# An antibody Fv against Drosophila ribosomal protein uL10m

The target is large ribosomal subunit protein uL10m (mRpL10) of Drosophila melanogaster: RGKINIQRPKAPHYERARVVAVTQPKYPELPKAKSCFKTRAERTQQQQENPYNEIIAREVRNWLDHSRLVAFFHLSSITADDIFRVRVQLHKQNLHLKSYGSKIIEQAVKNTRYEAIVPLFHSNHCIVFSPDPEKTAALLRIVRRVPQMVLLGGIVEETMLSRNQLVAYAQMPGLHAVQAQLVQTLSQAPGHLIQQLQAHQNSFVQVLDVHAKNQMNEETPKST

The starting Fv, with heavy (HC) and light (LC) chains each numbered sequentially, is: VH: EVQLVQSGAEVKKPGESLKISCKGSGYSFTSYWIGWVRQMPGKGLEWMGIIYPGDSDTYYSPSFQGQVTISADKSITTAYLQWSSLKASDTAMYYCARGYDIFTGYFDYWGQGTLVTVSS VL: DIVMTQTPLSSPVTLGQPASISCRSSQSLVYSDGNTYLSWLQQRPGQPPRLLIYEVSNRFSGVPDRFSGSGAGTDFTLKISRVEAEDVGVYYCMQATEFPYTFGGGTKVEIK

A model of the two together, with the target as the first chain:
């Protein structure tokens, strides 16, 4: 949420809230006439629907294209102070915590090999990007102390990895692209994915492989 | 073969400093946590703290915060537990143990222990 | 801090008979990822602890199948189906769901 506020400067410059508002001139002889029926919310929504979404979708594409590590998390209720501390801690490790709307993510990955990640964003979520796949272990250690961030899976060197595959990758030293391919190959057995899905009950790990079977799990959120 | 080999028993007087060691071998030392556990004579186990040698990320139990220093030297695959001023109440067996994976503090492999005796 | 309470404190057992050790935590050990970070350790006389069971019920490598773990939430049990002479020692439960990691007080298993 914090990054989406690019168009609005931070509030403390807001004295008297003003800002209220207004302007045009303020000042008080303000307004109004026909423009009274086009509220600021309506104008803002209209603008945000069209050009703003394209800009943000391009930002997401740029992060995906330039990040060798991408990790997806479900985000439960967390205070602004706590998420800020996590963001600062991650940033010190060249890990960049971002949140985007599901429609924007869908738009950003449309017609790409990453289109399969869209179901991960049906709930409240965040994404961590980094150019350094070596930082996977640091990422996982940092978020282990943040129970509000639940790892769903990730992308390493353009290879999609499940939660367990990403953990296994983090334990391996050495060549990152080769290691990601190796972990994916070793985890081809569907048993690991089925156990993962059953353990979480609402996991969307099915994005990783068994789409035909996974359709049955999407009909009941929390059951099966 | 994963091994944790600790330094030998120590007999010290109150007020002296001490640094005991735990050398890991047979695995990637920088990829696993190393924890320290105290066992006072005839008592149970107490978690003292944990370090990730890859970046020296370190956490202490509140009971031991400020009482000891946990560190590691990854070039010689060794973790350390250190006191600046020992007390008689520090008499105990001290174990190092390896965390099972990067997430958890399950201690899968343990050192043989270092007996520290502090007496006048 | 999560308090771990073990019962019994001592369990004298005849060779070949079962033993059961209970561990209760002061709060749920289920982490937000759905996993329960509860382990069982064995400390034979004069030896360091060794891992028996991790994540409630998974036997660690080299642990005989007579050891089994069960439980959920706050209540956990370690069972030894047929106690052997080498099983003498003190057994500890440990939680790693949150810092500080905490141990139960221990249960001594001995042959009577």
């Amino acid at each position: 949420r914090g990054k989406i506020n690019i168009q609005r400067p931070k509030a403390p410059h807001y004295e008297r809230a003003r800002v209220v508002a207004v302007t045009q001139p303020k000042y008080p002889e303000l307004p109004k006439a026909k423009s009274c029926f086009k509220t600021r919310a309506e104008r803002t929504q209209q603008q945000q629907e069209n050009p703003y979404n394209e800009i943000i979708a391009r930002e997401v594409r740029n992060w995906l294209d330039h990040s060798r590590l991408v990790a997806f998390f479900h985000l439960s209720s967390i205070t602004a102070d706590d998420i800020f501390r996590v963001r600062v801690q991650l940033h010190k490790q060249n890990l960049h915590l971002k949140s985007y709307g599901s429609k924007i993510i869908e738009q950003a990955v449309k017609n790409t090999r990453y289109e399969a990640i869209v179901p991960l964003f049906h709930s409240n979520h965040c994404i961590v990007f980094s150019p350094d796949p070596e930082k996977t272990a640091a990422l996982l250690r940092i978020v282990r102390r943040v129970p509000q961030m639940v790892l769903l899976g990730g992308i390493v060197e353009e290879t999609m990895l499940s939660r367990n595959q990403l953990v296994a990758y983090a334990q391996m030293p050495g060549l990152h692209a080769v290691q990601a391919q190796l972990v994916q190959t070793l985890s081809q057995a569907p048993g690991h994915l089925i156990q993962q899905l059953q353990a979480h009950q609402n996991s969307f790990v099915q994005v990783l492989d068994v789409h035909a079977k996974n359709q049955m799990n999407e009909e009941t959120p929390k059951s099966t | 073969e994963v091994q944790l080999v600790q330094s030998g028993a120590e007999v010290k007087k109150p007020g002296e400093s001490l640094k005991i060691s735990c050398k890991g071998s047979g695995y990637s030392f920088t990829s696993y946590w190393i924890g320290w556990v105290r066992q006072m004579p005839g008592k149970g186990l107490e978690w003292m703290g944990i370090i990730y040698p890859g970046d020296s990320d370190t956490y202490y139990s509140p009971s031991f915060q400020g009482q000891v220093t946990i560190s590691a030297d990854k070039s010689i695959t060794t973790a350390y537990l250190q006191w600046s001023s020992l007390k008689a109440s520090d008499t105990a067996m001290y174990y190092c143990a390896r965390g099972y994976d990067i997430f958890t503090g399950y201690f899968d492999y343990w050192g043989q222990g270092t007996l520290v005796t502090v007496s006048s | 801090d999560i308090v771990m309470t073990q019962t019994p404190l001592s369990s004298p057992v005849t060779l070949g008979q079962p033993a059961s050790i209970s561990c209760r935590s002061s709060q749920s050990l289920v982490y937000s990822d759905g996993n329960t970070y509860l382990s069982w350790l064995q400390q034979r006389p004069g030896q360091p602890p060794r891992l028996l069971i991790y994540e409630v019920s998974n036997r660690f490598s080299g642990v005989p199948d007579r050891f089994s773990g069960s439980g959920a939430g706050t209540d956990f049990t370690l069972k030894i189906s047929r106690v052997e002479a080498e099983d003498v020692g003190v057994y500890y439960c440990m939680q790693a769901t949150e810092f500080p990691y905490t141990f139960g007080g221990g249960t001594k298993v001995e042959i009577k």

All structures and outcomes described here are computed predictions, and none has been measured.

## Step 1. LC Asp33→Tyr and LC Phe99→Glu

The starting design is the first reference. Its LC Asp33 forms a salt bridge with target Arg163, and LC Phe99 rests against target Arg145. Once both substitutions are made, binding is expected to fall far below the reference.

The variant cannot be placed reliably on the target and is dropped. Losing the charge pair or the aromatic contact could be responsible, but the two are not separated.

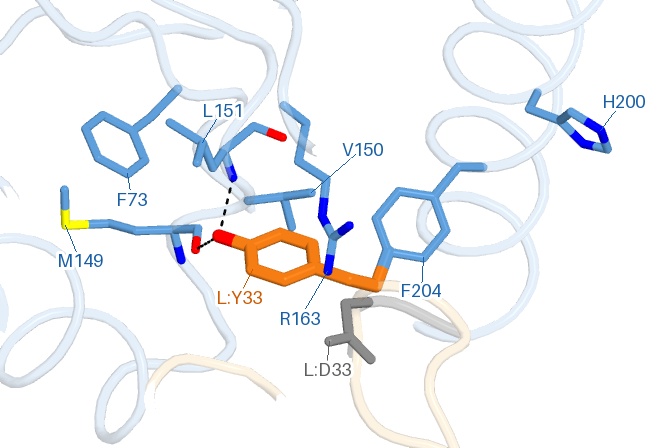
LC Asp33→Tyr, with the old side chain gray, the new one orange, and target residues including Val150, Leu151 and Arg163 blue. Here and below, any dashes link polar atoms that lie close in one sampled model; only those that persist from model to model count as bonds in the text.

## Step 2. HC Tyr52→Trp and HC Phe103→Trp

HC Tyr52 lies against target Arg141, while HC Phe103 sits among target Leu140, Arg144 and Val167. With both rings enlarged, the prediction is a much poorer binder.

No dependable pose emerges to show which substitution is at fault, and the reference stands.

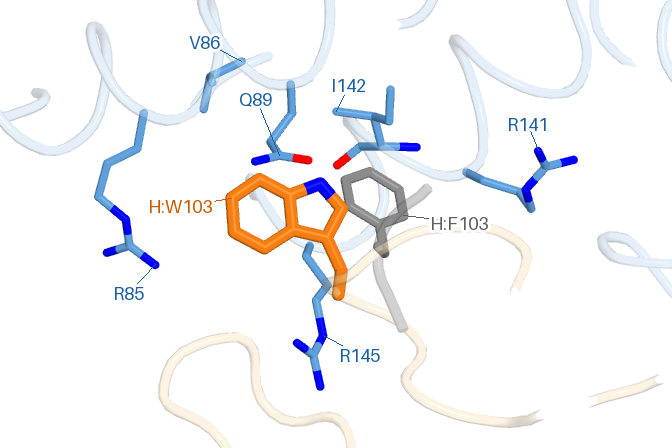
HC Phe103→Trp near target Arg85, Arg141 and Ile142, with the old binder overlaid on the new pose.

## Step 3. HC Phe103→Trp

Here the ring contacting target Leu140, Arg144 and Val167 changes alone. As modeled, the substitution appears to impair binding severely.

Again the pose is uncertain and the reference is kept. Tryptophan is enough to cause the loss in this background, perhaps because the existing pose cannot accommodate it.

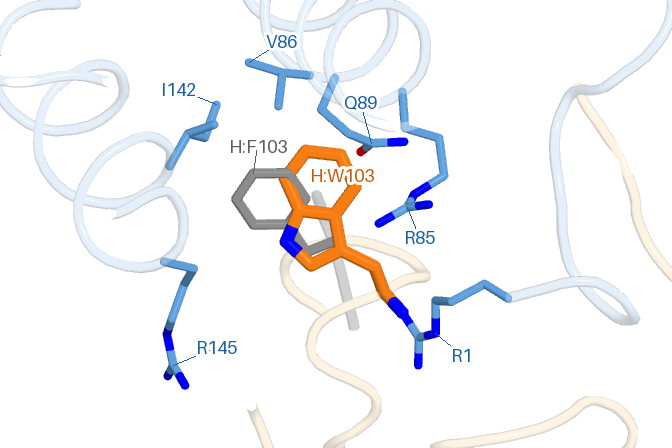
HC Phe103→Trp near target Val86, Ile142 and Arg145, with the old binder overlaid on the new pose.

## Step 4. HC Tyr59→Glu, HC Phe103→Trp and HC Gly105→Ala

The same tryptophan now accompanies changes at HC Tyr59, which leans on target Arg145, and HC Gly105, which has no lasting contact. The predicted call is that binding is sharply up, and this variant becomes the reference.

In a shifted pose, HC Glu59 and HC Asp57 form salt bridges with target Arg145. HC Trp103 keeps the phenylalanine's partners, adds target Val143, and makes a backbone hydrogen bond to target Arg144. HC Asp101 meets target Val167. Charge pairing plausibly favors a pose with room for the indole, although only the combination is tested.

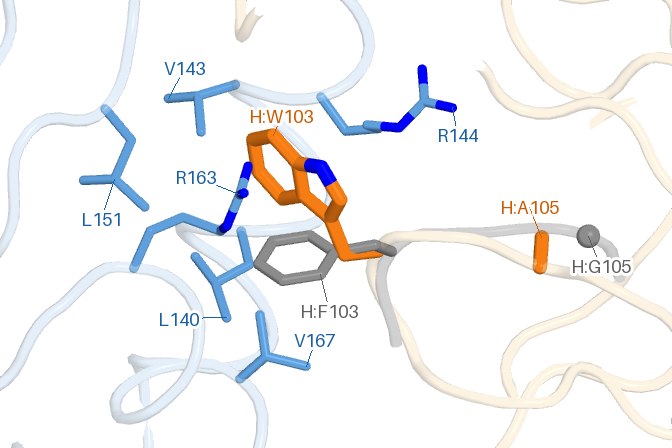
HC Phe103→Trp and HC Gly105→Ala with target Leu140, Val143, Arg144 and Val167, the old binder overlaid on the new pose.

## Step 5. HC Tyr32→Ser, HC Ala105→Gly and LC Glu98→Gln

HC Tyr32 grazes target Gln171, and the other two residues make no stable contact. After these substitutions, computed affinity is slightly higher, and all three are carried forward.

The pose moves, but contacts at these positions are unchanged and do not explain the gain. HC Ala105 is evidently unnecessary here for accommodating HC Trp103, which points to HC Glu59 as the likelier enabling partner.

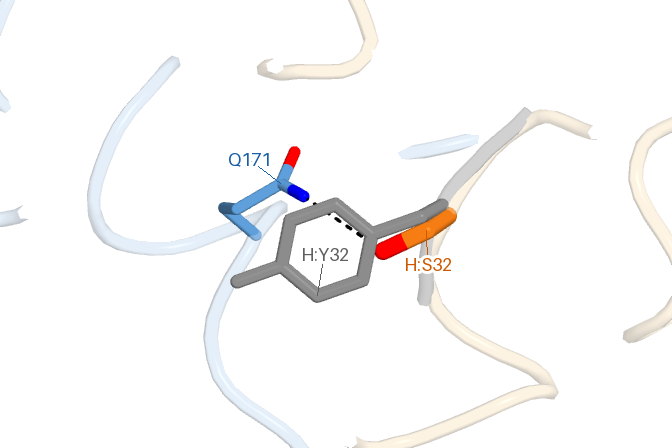
HC Tyr32→Ser beside target Gln171, with the old binder overlaid on the new pose.

## Step 6. HC Ser31→Arg

HC Ser31, in CDR-H1, only brushes target Gln171 and Pro173. Once arginine replaces it, binding is expected to stay about level with the reference, which is retained.

HC Arg31 forms a salt bridge with target Glu134, hydrogen-bonds to the backbone of target Ala170 and Met172, and lies along target Gln171 to Pro173. As the pose shifts, a backbone hydrogen bond to target Gln171 passes from HC Ile102 to HC Tyr100. The cost of desolvating and ordering a flexible arginine may cancel its new contacts.

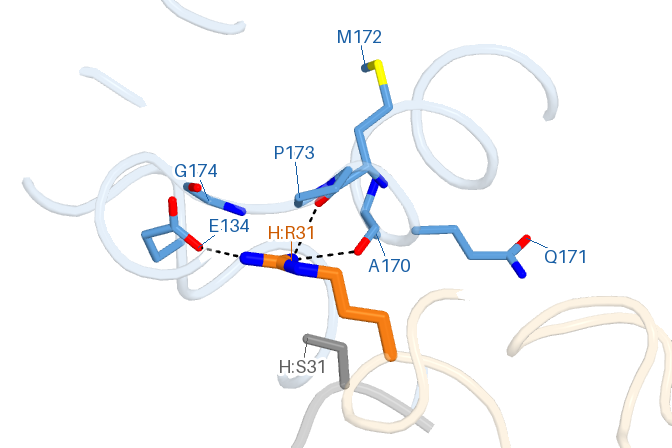
HC Ser31→Arg with target Glu134, Ala170, Gln171, Met172 and Pro173.

## Step 7. HC Ser31→Arg, HC Ser32→Tyr and HC Ile50→Glu

Both serines skim target Gln171, while HC Ile50 in CDR-H2 has no regular partner. This variant is predicted to be a slightly weaker binder and is set aside.

HC Arg31 again pairs with target Glu134, and HC Tyr32 settles against target Gln171. HC Glu50 finds no steady target contact. An unpaired charge in place of a hydrophobic residue could be costly, but its effect is not isolated.

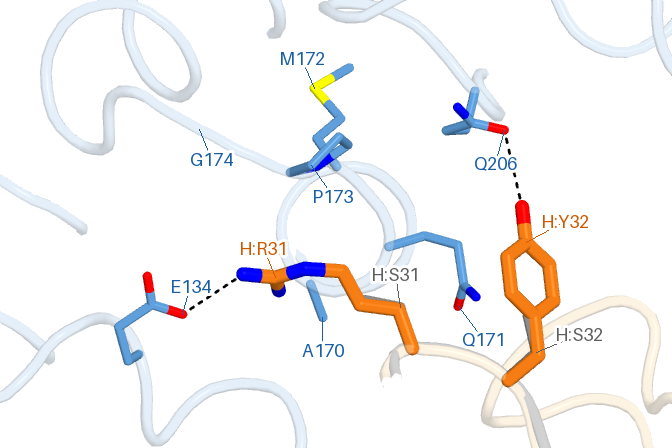
HC Ser31→Arg and HC Ser32→Tyr with target Glu134, Gln171 and Pro173, the old binder overlaid on the new pose.

## Step 8. HC Tyr100→Ala

HC Tyr100, in CDR-H3, makes only glancing contact with target Gln171. Removing its ring appears, in the model, to leave binding essentially unaffected, so the reference stays.

HC Ala100 has no lasting contact. The pose shifts, HC Trp103 loses target Val167, and hydrogen bonds appear elsewhere to target Asn202, Lys213 and Lys222. The ring probably contributes little, or these changes offset one another.

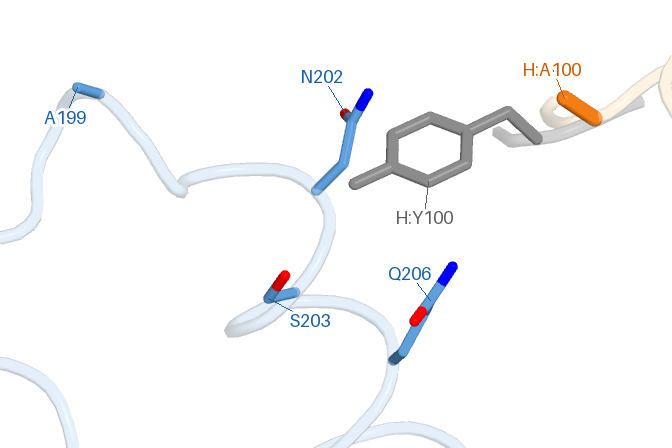
HC Tyr100→Ala with target Ala199, Asn202, Ser203 and Gln206.

## Step 9. HC Ser32→Tyr and HC Glu59→Asp

HC Ser32 lies at the edge of target Gln171, and HC Glu59 pairs with target Arg145. The computed call is that binding is roughly flat, and neither substitution is kept.

HC Asp59 preserves the salt bridge and presses against the same arginine, while HC Tyr32 remains marginal. Negative charge seems to matter more than side-chain length at HC position 59.

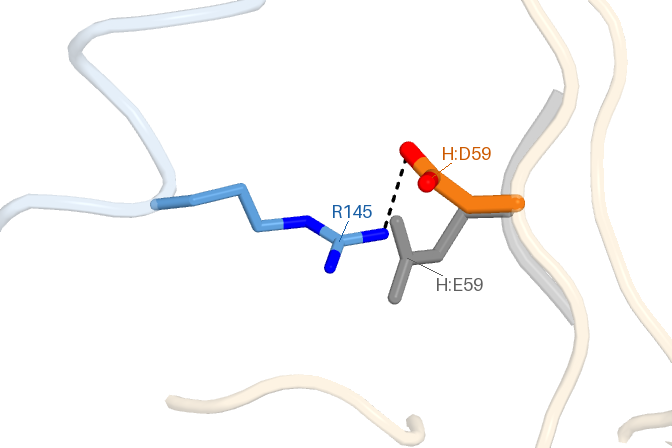
HC Glu59→Asp beside target Arg145, with the old binder overlaid on the new pose.

## Step 10. HC Tyr52→Trp and HC Tyr109→Pro

HC Tyr52 contacts target Arg141, whereas HC Tyr109, at the end of CDR-H3, has no steady partner. After both substitutions, predicted affinity is slightly higher, giving a new reference.

HC Trp52 spans target Ala137 and Arg141. In the adjusted pose, HC Ile102 also reaches target Arg141 and HC Ser31 closes on target Gln171. HC Glu59 now lies against target Arg145, which loses its salt bridge to HC Asp57. The broader ring may cover the helix better, and proline may restrain the loop, but neither can be credited alone.

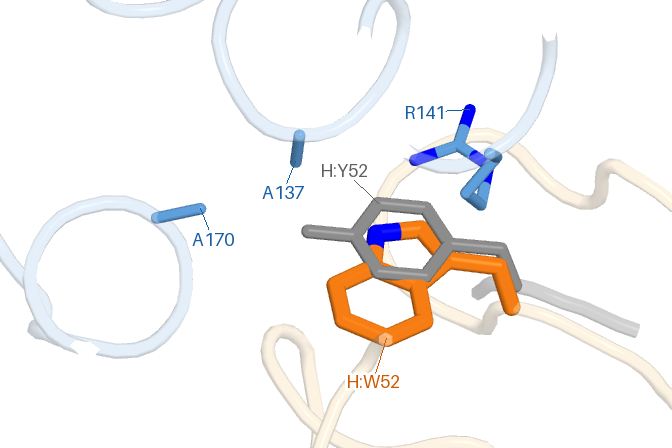
HC Tyr52→Trp with target Ala137, Arg141 and Ala170.

## Step 11. HC Asp55→Trp and HC Ile102→Met

HC Asp55 forms a salt bridge with target Arg141. HC Ile102 nestles among target Ala137, Leu140, Arg141 and Gln171, with a backbone hydrogen bond to the last. Once both are replaced, binding is expected to decrease greatly, and the reference is unchanged.

The variant has no trustworthy pose. Loss of the acid, loss of isoleucine's branched shape, or both may be the cause.

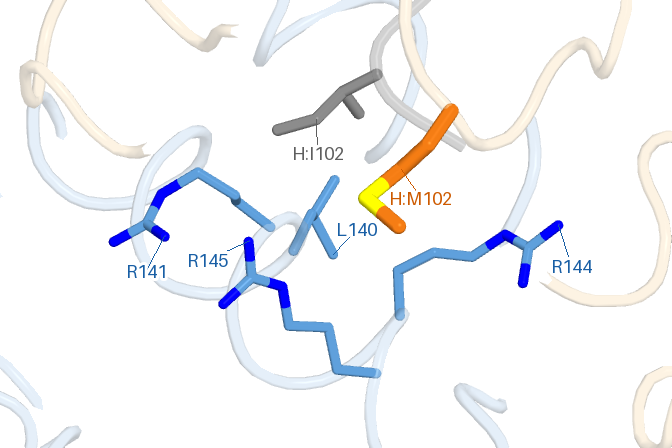
HC Ile102→Met with target Leu140, Arg141, Arg144 and Arg145, the old binder overlaid on the new pose.

## Step 12. HC Ser31→Arg, HC Ser32→Tyr and HC Pro109→Tyr

HC Ser31 now rests on target Gln171, while HC Ser32 and HC Pro109 lack stable contacts. The prediction is a slightly poorer binder, which is not adopted.

HC Arg31 engages target Glu134, Ala170 and Gln171, and HC Asp57 regains its salt bridge to target Arg145, although HC Glu59 fits less closely there. The restored tyrosines touch little or nothing. These contacts do not readily explain the decline.

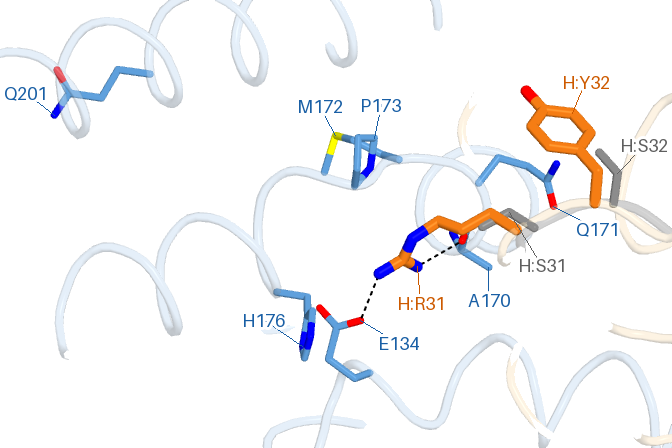
HC Ser31→Arg and HC Ser32→Tyr with target Glu134, Ala170 and Gln171.

## Step 13. HC Trp33→Gln

The indole of HC Trp33, in CDR-H1, lies against target Arg141. The modeled change to glutamine appears to impair binding, so tryptophan stays.

HC Gln33 makes no lasting contact. HC Trp52 and HC Ile102 both lose target Ala137, and the isoleucine also loses target Arg141. New hydrogen bonds to target Gln171, Gln201 and Asn202 do not compensate. The indole probably offers the arginine a flat surface while supporting neighboring side chains.

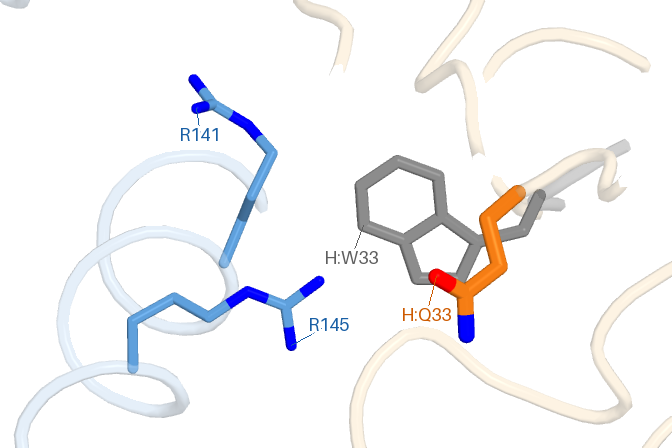
HC Trp33→Gln with target Arg141 and Arg145.

## Step 14. HC Ser32→Tyr and HC Pro109→Tyr

Neither HC Ser32 nor HC Pro109 holds a steady contact with the target. After both revert to tyrosine, computed affinity is slightly lower, and the reference stands.

HC Tyr32 only grazes target Gln171, and HC Tyr109 has no partner, suggesting an indirect effect through loop shape or pose. The outcome matches step 12, so HC Arg31 again seems to add little.

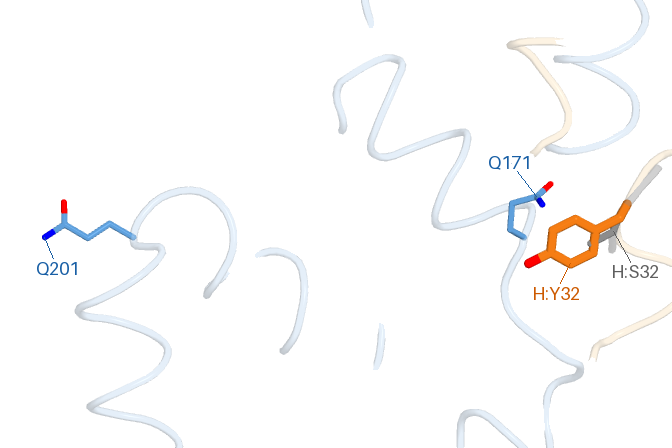
HC Ser32→Tyr with target Gln171 and Gln201.

## The final design and what the target favors

The best design is that of step 10, with a confidently modeled interface and far stronger predicted binding than the start. It carries HC Tyr32→Ser, HC Tyr52→Trp, HC Tyr59→Glu, HC Phe103→Trp, HC Tyr109→Pro and LC Glu98→Gln.

Its sequence is: VH: EVQLVQSGAEVKKPGESLKISCKGSGYSFTSSWIGWVRQMPGKGLEWMGIIWPGDSDTEYSPSFQGQVTISADKSITTAYLQWSSLKASDTAMYYCARGYDIWTGYFDPWGQGTLVTVSS VL: DIVMTQTPLSSPVTLGQPASISCRSSQSLVYSDGNTYLSWLQQRPGQPPRLLIYEVSNRFSGVPDRFSGSGAGTDFTLKISRVEAEDVGVYYCMQATQFPYTFGGGTKVEIK

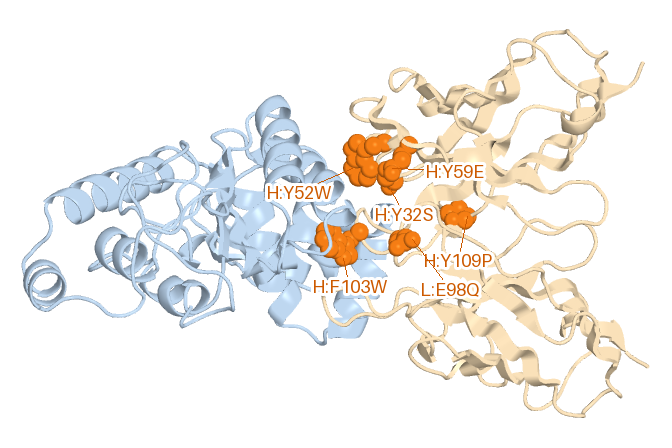
The final complex, with the target pale blue, the binder pale orange, and side chains that differ from the start as orange spheres.

The predictions favor meeting this arginine-rich surface with acids and aromatic rings. Target Arg141 takes HC Asp55 and HC Asp57 as charge partners and lies against HC Trp33 and HC Trp52. Target Arg145 accepts glutamate or aspartate at HC position 59, and target Arg163 pairs with LC Asp33. Target Arg144 is held by LC Tyr31, LC Tyr37 and the backbone of LC Ala96 and LC Thr97, while LC Tyr31 and LC Ser32 cover target Pro147.

The hydrophobic patch of target Ala137, Leu140, Val143 and Val167 suits HC Ile102 and HC Trp103, although that tryptophan is favored only in designs with an acid at HC position 59. Away from the core, HC Ser32 together with HC Pro109 is mildly preferred.

The predictions argue against removing the ring of HC Trp33. They also caution against trading HC Asp55 or LC Asp33 for bulky aromatics, though each is tested only alongside another substitution. Extra contacts at the rim, such as those of HC Arg31, bring no predicted gain.